# Redesigning an antibody Fv against BSH

The target was the chromatin structure-remodeling complex protein BSH, from Pentapetalae.

Target sequence: MKPYPAWTSFKSPVKFRIPTAENIVPIRLDIEIDGQRYRDTFTWNPSDPDSEISMFAKRTVKDLKLPPPFVTQIAQSIQVNIVVVARNFCG

Starting Fv, numbered sequentially along each chain: VH: DVKLVESGGGLVKLGGSLKLSCAASGFTFLLLAMSWVRQTPEKRLELVATISASGLRTYHPDTMKGRFTISRDNAKNTLYLQMSSLKSEDTALYYCARDGGPGGVWILYWGQGTTLTVSS VL: DVVMTQTPLSLPVSLGDPASISCRSSQSLLDSNGNTELHWYLQKPGQSPKLLIYKASNRESGVPDKFSGSGSGTDFTLKISRVEAEDQGVYFCSQSLIDLPTFGGGTKLEIK

A model of the two together, with the target as the first chain:
């Protein structure tokens, strides 16, 4: 049985041995900086290392030819979305 | 005008493979996430796959995992769904769908769909 | 996965009469910003689904005001004040808050 990610299942009673797929968090971003806009929707595994967030942000900015300030904003927005979803599950 | 045109559907035998395409126009394709949604003969709607704007993140529900692969070619403004190991329950009308604009409805614009029929 | 349950599955209605369609979710659809991520689509015969109501109660651009959505938490209602022939089709509710979008089973509205 895979453990739940601690912060997304904070007070959840452990149902033993749920045979499981990975826990997936939906992420919806709508970011505008200096008249340029980035809108995206994807999923994230909250158990993934934070370094994957930085790598995704950098690669997205490069692949979509977005200005450099988007890197930080994308990364921060993903972190915020993960925390918000965890609170919804726990609340 | 947002326009989504699906193609590639047809009749396929059990266990077979098929690749669907969706040609997109009327918006900046590379800036928006895309999805495939199917409608069964009983009219039920099911998300099949979703892909981020750059194609770096994809998701398939567990029932599709390993059999279906979403992809996109941003230079050609085209979304794809590669399907394999087809089962009779995969018979459906397959829609290409675009993420919403400001305010965030995930499945906002739908194409006309392309039909897959899986025969024994 | 969030289960969306629609009732009724079939709704024959006389021309000019009101109609009401229910949607229930297995989990609350209220997000931390106070938005309710429940949406309604209409699929007219031979057409693809089109957004009708978003975030429980907001009409999409171009949607007549005879359509209204209401509800909160887990119980939602779509009302049509006066049904016309052009309102025929299948109505779907959908959630987009938890995991991936999921859809109700649909309600077929037809003039009897």

All structures and binding effects here are computed predictions that experiments would have to confirm.

## Round 1: heavy Trp106 to Pro, light Ser32 to Ile

Our template, the best design so far, was the starting Fv. It could not be placed reliably on the target, so neither old residue had known partners. With these substitutions, the modelled complex seemed more loosely bound. The variant had no dependable pose either, and we kept the template.

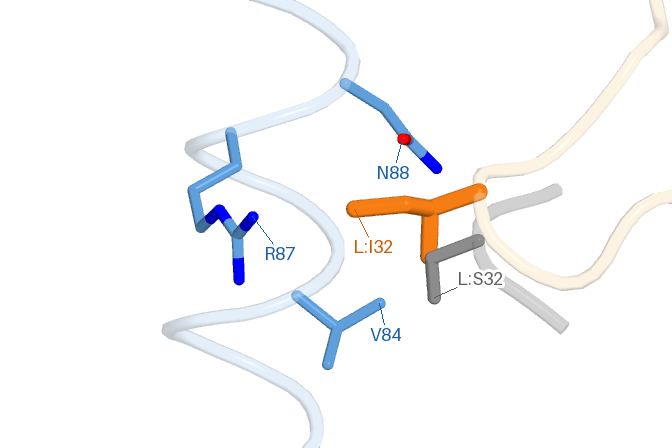
Light Ser32 to Ile near target Val84, Arg87 and Asn88, with old side chains gray, new ones orange and target residues blue. Throughout, dashed lines are the polar contacts of just the one model drawn; the description keeps to bonds found in a majority of the models.

## Round 2: heavy Ser52 to Arg, heavy Arg57 to Leu

Both residues sat in CDR-H2, without assignable contacts. For this variant, we expected weaker binding than the template's. Its placement stayed uncertain, so contacts offered no explanation.

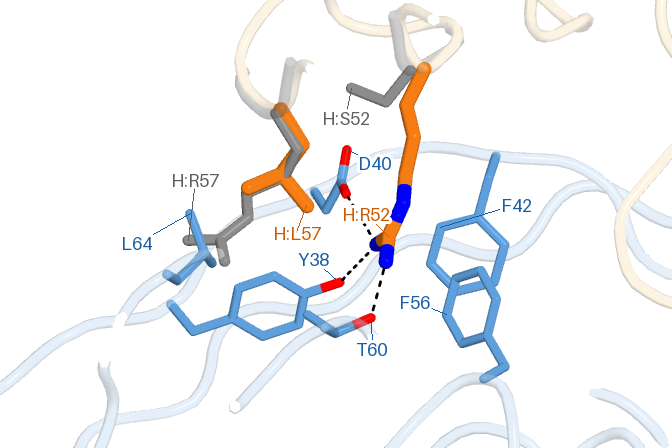
Heavy Ser52 to Arg and Arg57 to Leu, with the old binder overlaid on the new pose, near target Asp40, Phe42 and Phe56.

## Round 3: heavy Ser52 to Glu

Here the same serine, its partners unknown, became longer and acidic. Given glutamate, the model expected diminished binding. Again, no trustworthy pose emerged.

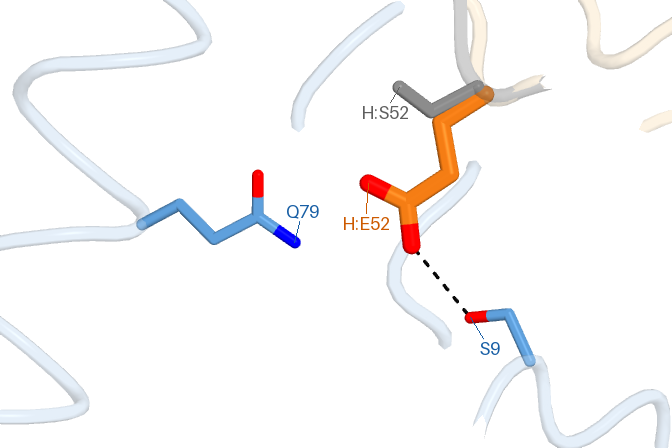
Heavy Ser52 to Glu, with the old binder overlaid on the new pose, near target Ser9 and Gln79.

## Round 4: heavy Ser52 to Thr

This substitution kept the unplaced serine's hydroxyl and added a methyl group. The binder bearing threonine was predicted to stick less well than the template. With no reliable pose, the cause remained open.

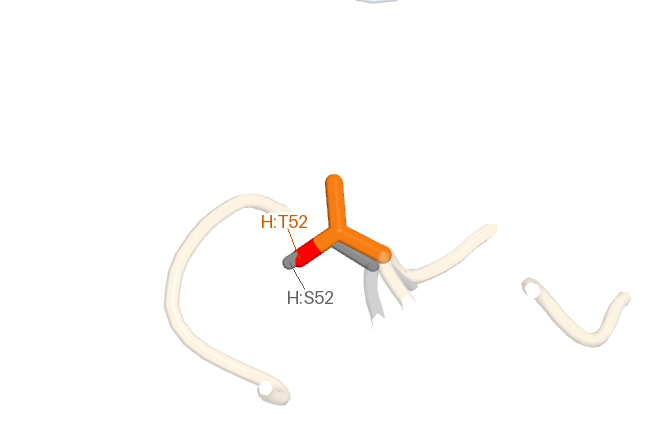
Heavy Ser52 to Thr, with the old binder overlaid on the new pose and no target residue close enough to draw.

## Round 5: heavy Ser54 to Asp

A neighboring CDR-H2 serine, also without known partners, took a negative charge. With aspartate, the computed complex seemed more loosely bound. Its orientation was unresolved, and the starting Fv remained the template.

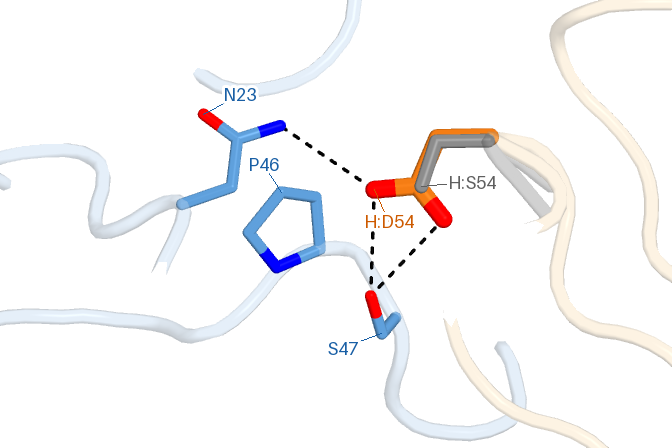
Heavy Ser54 to Asp, with the old binder overlaid on the new pose, near target Asn23, Pro46 and Ser47.

## Round 6: heavy Trp106 to Gln, light Ser32 to Tyr

We returned to these CDR-H3 and CDR-L1 positions, still without defined contacts. For this variant, we expected stronger binding than the template's, and it became the new template.

Now there was a credible pose. Heavy Gln106 rested against target Thr41, on a strand, and light Tyr32 against target Val84, on a helix. Glutamine may fit that polar strand better than bulky tryptophan, while tyrosine offers valine a broad ring. Neither substitution was tested alone, so the credit belonged to the pair.

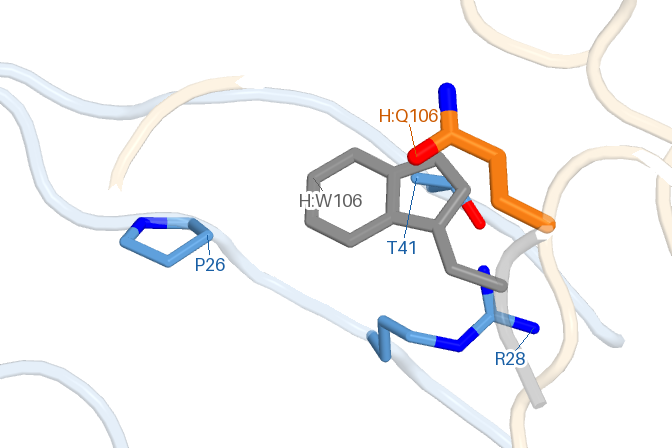
Heavy Trp106 to Gln near target Pro26, Arg28 and Thr41.

## Round 7: heavy Ala53 to Leu, light Asn33 to Tyr

Heavy Ala53 hydrogen-bonded through its backbone to target Asp40 and lay against target Leu64. Light Asn33 only grazed target Lys2. Given these substitutions, the model expected sharply diminished binding. The pose became unreliable, perhaps through crowding, though either larger side chain could have been responsible.

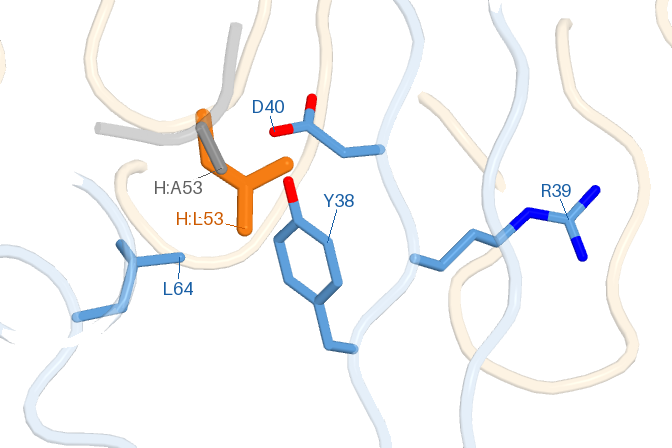
Heavy Ala53 to Leu near target Tyr38, Arg39, Asp40 and Leu64.

## Round 8: heavy Ala53 to Leu, heavy Ser54 to Ala

Beside heavy Ala53 and its contacts with target Asp40 and Leu64, heavy Ser54 brushed target Thr60, Asp63 and Leu64. The binder bearing both substitutions was predicted to stick far worse than the template. It too lacked a dependable pose, casting suspicion on the leucine common to both rounds.

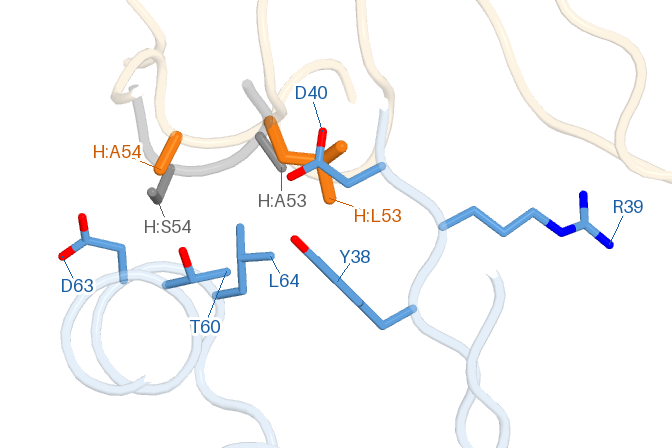
Heavy Ala53 to Leu and Ser54 to Ala near target Asp40, Thr60, Asp63 and Leu64.

## Round 9: heavy Ser52 to His, heavy Ser54 to Asn

Heavy Ser52 lay against target Phe42, while heavy Ser54 skimmed the helix carrying target Leu64. With these substitutions, the modelled complex seemed much more loosely bound. No new contacts could be trusted. Both replacements were larger, suggesting that this turn had little room to spare.

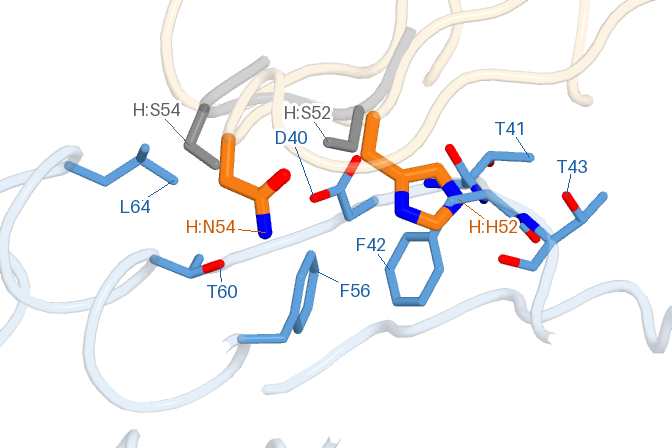
Heavy Ser52 to His and Ser54 to Asn, with the variant overlaid on the earlier pose, near target Phe42, Thr60 and Leu64.

## Round 10: heavy Ser54 to Ala

This substitution simply removed the hydroxyl from a residue lightly touching target Thr60, Asp63 and Leu64. For the alanine variant, we expected stronger binding than the template's, and we carried it forward.

Heavy Ala54 now nestled against target Leu64. A methyl group probably suited that hydrophobic neighbor better than a hydroxyl did. The result also pointed to heavy Leu53 as the problem in round 8.

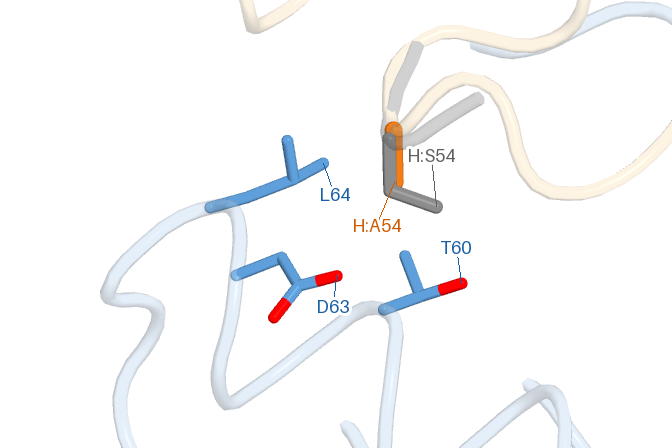
Heavy Ser54 to Ala near target Thr60, Asp63 and Leu64.

## Round 11: heavy Gly103 to Val

This CDR-H3 glycine had no lasting contact with the target. Given valine, the model expected diminished binding.

Valine found no steady partner either. Meanwhile, heavy Gly100 lost its backbone hydrogen bond to target Arg39, and light Tyr32 lost a hydrogen bond and packing with target Arg87. Glycine permits backbone angles that branched valine resists, so the loop may have been distorted. The template stayed.

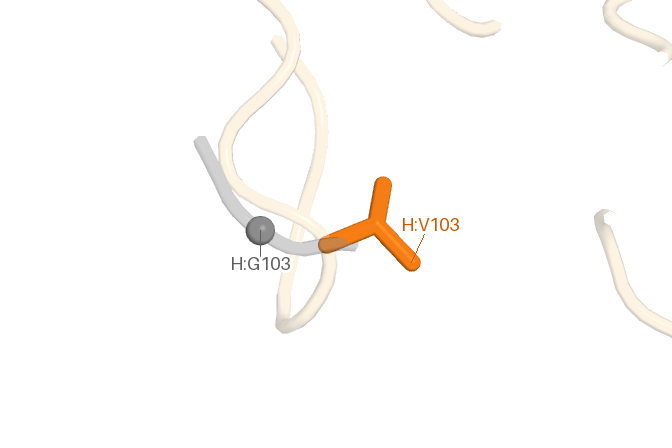
Heavy Gly103 to Val, with the old binder overlaid on the new pose and no target residue close enough to draw.

## Round 12: heavy Leu31 to Met, light Asp99 to Leu

Heavy Leu31, in CDR-H1, leaned on target Leu64, and light Asp99, in CDR-L3, grazed target Pro26. The binder bearing both substitutions was predicted to stick better than the template, and replaced it.

Heavy Met31 kept the Leu64 contact, and light Leu99 brushed target Ile24 and Pro26. The pose shifted, costing heavy Leu56 its packing on target Thr60 and light Tyr32 its packing on target Arg87. Flexible methionine may have fitted more comfortably, or removing a charge beside nonpolar residues may have helped. We could not separate the two.

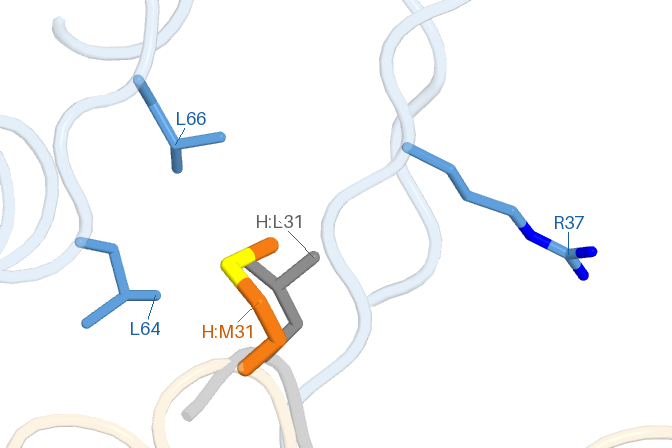
Heavy Leu31 to Met near target Arg37, Leu64 and Leu66.

## Round 13: heavy Pro102 to Asp, light Asn33 to Tyr

Neither heavy Pro102, in CDR-H3, nor light Asn33, in CDR-L1, touched the target consistently. With these substitutions, the computed complex seemed more loosely bound.

Yet heavy Asp102 formed salt bridges with target Arg37 and Arg39, and light Tyr33 just reached target Lys11. The pose moved, and heavy Gly100 lost its backbone bond to target Arg39. Exposed salt bridges often contribute little, and these may not have repaid that loss, although the tyrosine's part was unknown.

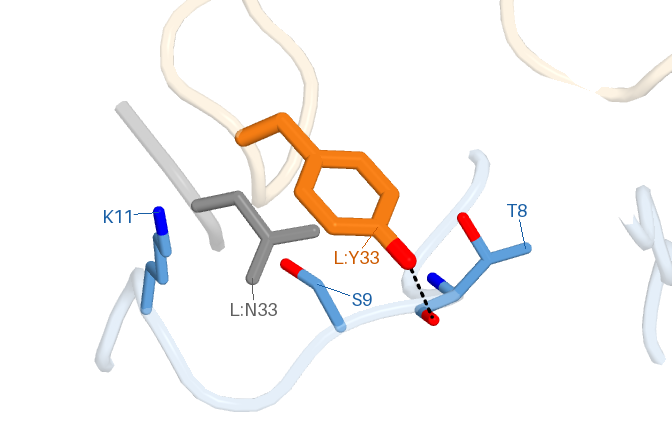
Light Asn33 to Tyr near target Thr8, Ser9 and Lys11.

## Round 14: heavy Ala53 to Leu, heavy Arg57 to Lys

Heavy Ala53 still held target Asp40 and Leu64. Heavy Arg57 lay against target Phe42, Trp44 and Phe56 and formed salt bridges with target Asp48 and Glu52. For this variant, we expected much weaker binding than the template's.

Heavy Lys57 kept the aromatic contacts but neither salt bridge, plausibly because it lacks arginine's broad guanidinium group. Heavy Leu53 retained alanine's contacts and added target Tyr38 and Arg39, but the pose shifted. Heavy Met31 left target Leu64, and heavy Gly100 and Gly104 lost their backbone bonds to target Arg39 and Arg28, respectively.

In exchange, the heavy Gly101 backbone bonded to target Arg39, and heavy Val105 met both arginines. Leucine apparently fitted only with rearrangement, though either substitution could have contributed to the decline.

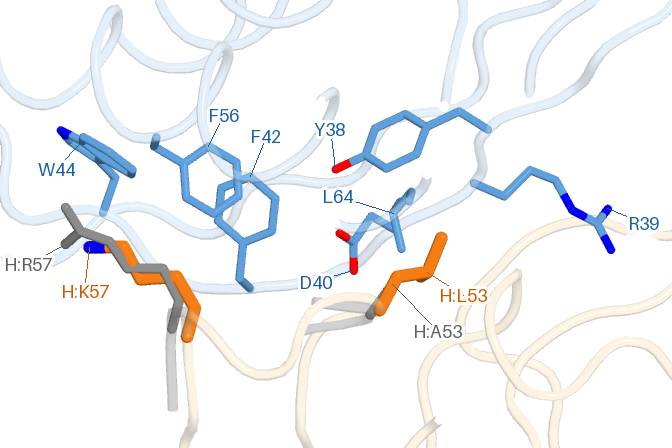
Heavy Ala53 to Leu and Arg57 to Lys near target Asp40, Phe42, Trp44, Phe56 and Leu64.

## Round 15: heavy Gly103 to Val

In the current template, this glycine still had no steady partner. Given valine, the model again expected diminished binding. The side chain gained no lasting contact, the pose shifted, and the backbone bonds from heavy Gly100 to target Arg39 and heavy Gly104 to target Arg28 disappeared. Glycine seemed to matter by positioning its neighbors.

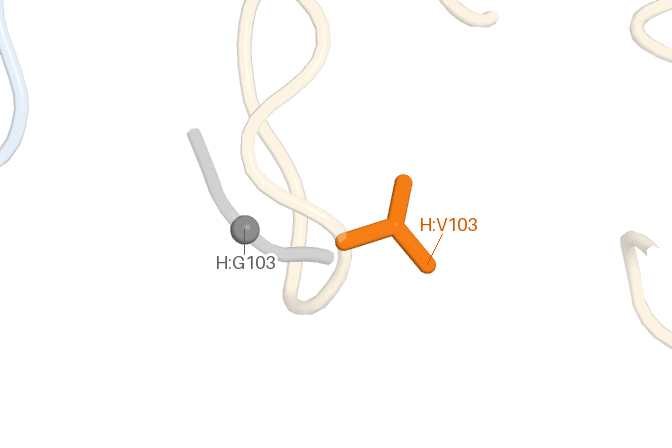
Heavy Gly103 to Val, with no target residue close enough to draw.

## Round 16: heavy Ala53 to Leu, light Asn33 to Tyr

Heavy Ala53 engaged target Asp40 and Leu64, while light Asn33 had no regular contact. The binder bearing this pair was predicted to stick far worse than the template, and could not be placed reliably. Every variant with heavy Leu53 had fared much worse in the predictions, consistent with crowding, although leucine was never tested alone.

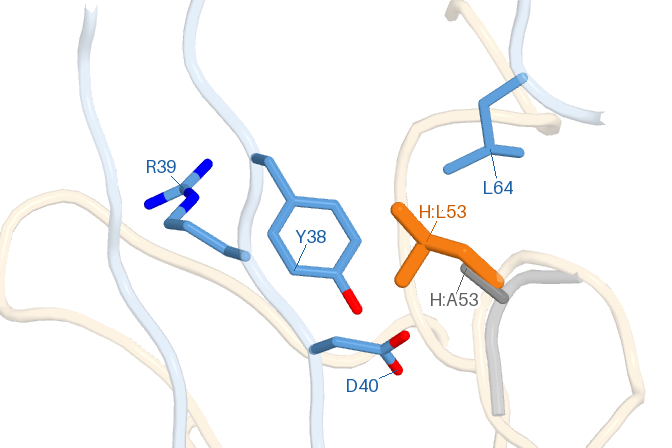
Heavy Ala53 to Leu near target Tyr38, Arg39, Asp40 and Leu64.

## The resulting design

The best design was the template from round 12, carrying heavy Met31, Ala54 and Gln106 with light Tyr32 and Leu99. Its predicted binding was far better than the start's, with moderate confidence in the interface.

Final Fv: VH: DVKLVESGGGLVKLGGSLKLSCAASGFTFLMLAMSWVRQTPEKRLELVATISAAGLRTYHPDTMKGRFTISRDNAKNTLYLQMSSLKSEDTALYYCARDGGPGGVQILYWGQGTTLTVSS VL: DVVMTQTPLSLPVSLGDPASISCRSSQSLLDYNGNTELHWYLQKPGQSPKLLIYKASNRESGVPDKFSGSGSGTDFTLKISRVEAEDQGVYFCSQSLILLPTFGGGTKLEIK

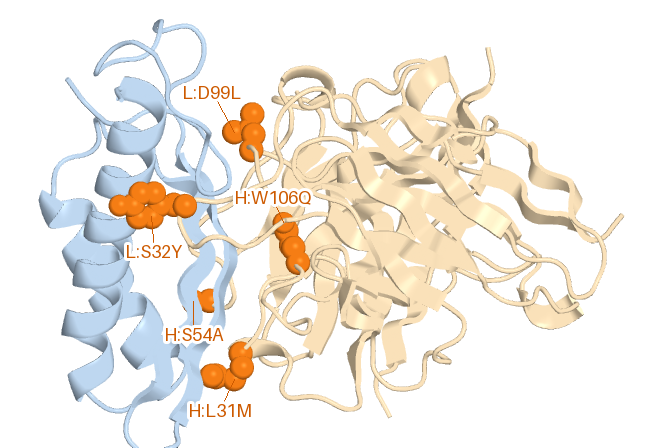
The whole final complex, with the target pale blue, the binder pale orange and side chains that differ from the start as orange spheres.

## What the predictions favor against BSH

The heavy chain carried most of the modelled interface. Around target Leu64, the predictions favored nonpolar side chains: heavy Leu30 and Met31, with small alanines at heavy 53 and 54. They favored a compact heavy Ser52 against target Phe42, and heavy Arg57 spanning the target's aromatic cluster and its acidic Asp48 and Glu52. Heavy Leu56 added packing on target Phe56 and Arg59, as did heavy Tyr59 on target Ile24 and Thr43.

Along the target's strands, the favored design kept a glycine-rich CDR-H3 whose backbone bonded to target Arg28 and Arg39. Acidic heavy Asp99 paired with target Arg28 and hydrogen-bonded to target Thr41, which also supported heavy Gln106. The light chain supplied aromatic Tyr32 against target Val84.

The predictions argued against enlarging heavy positions 52 to 54, putting valine at heavy 103, or gaining contacts at the expense of the CDR-H3 backbone bonds. Variants that replaced heavy Arg57 or introduced light Tyr33 also scored lower, though always alongside another substitution.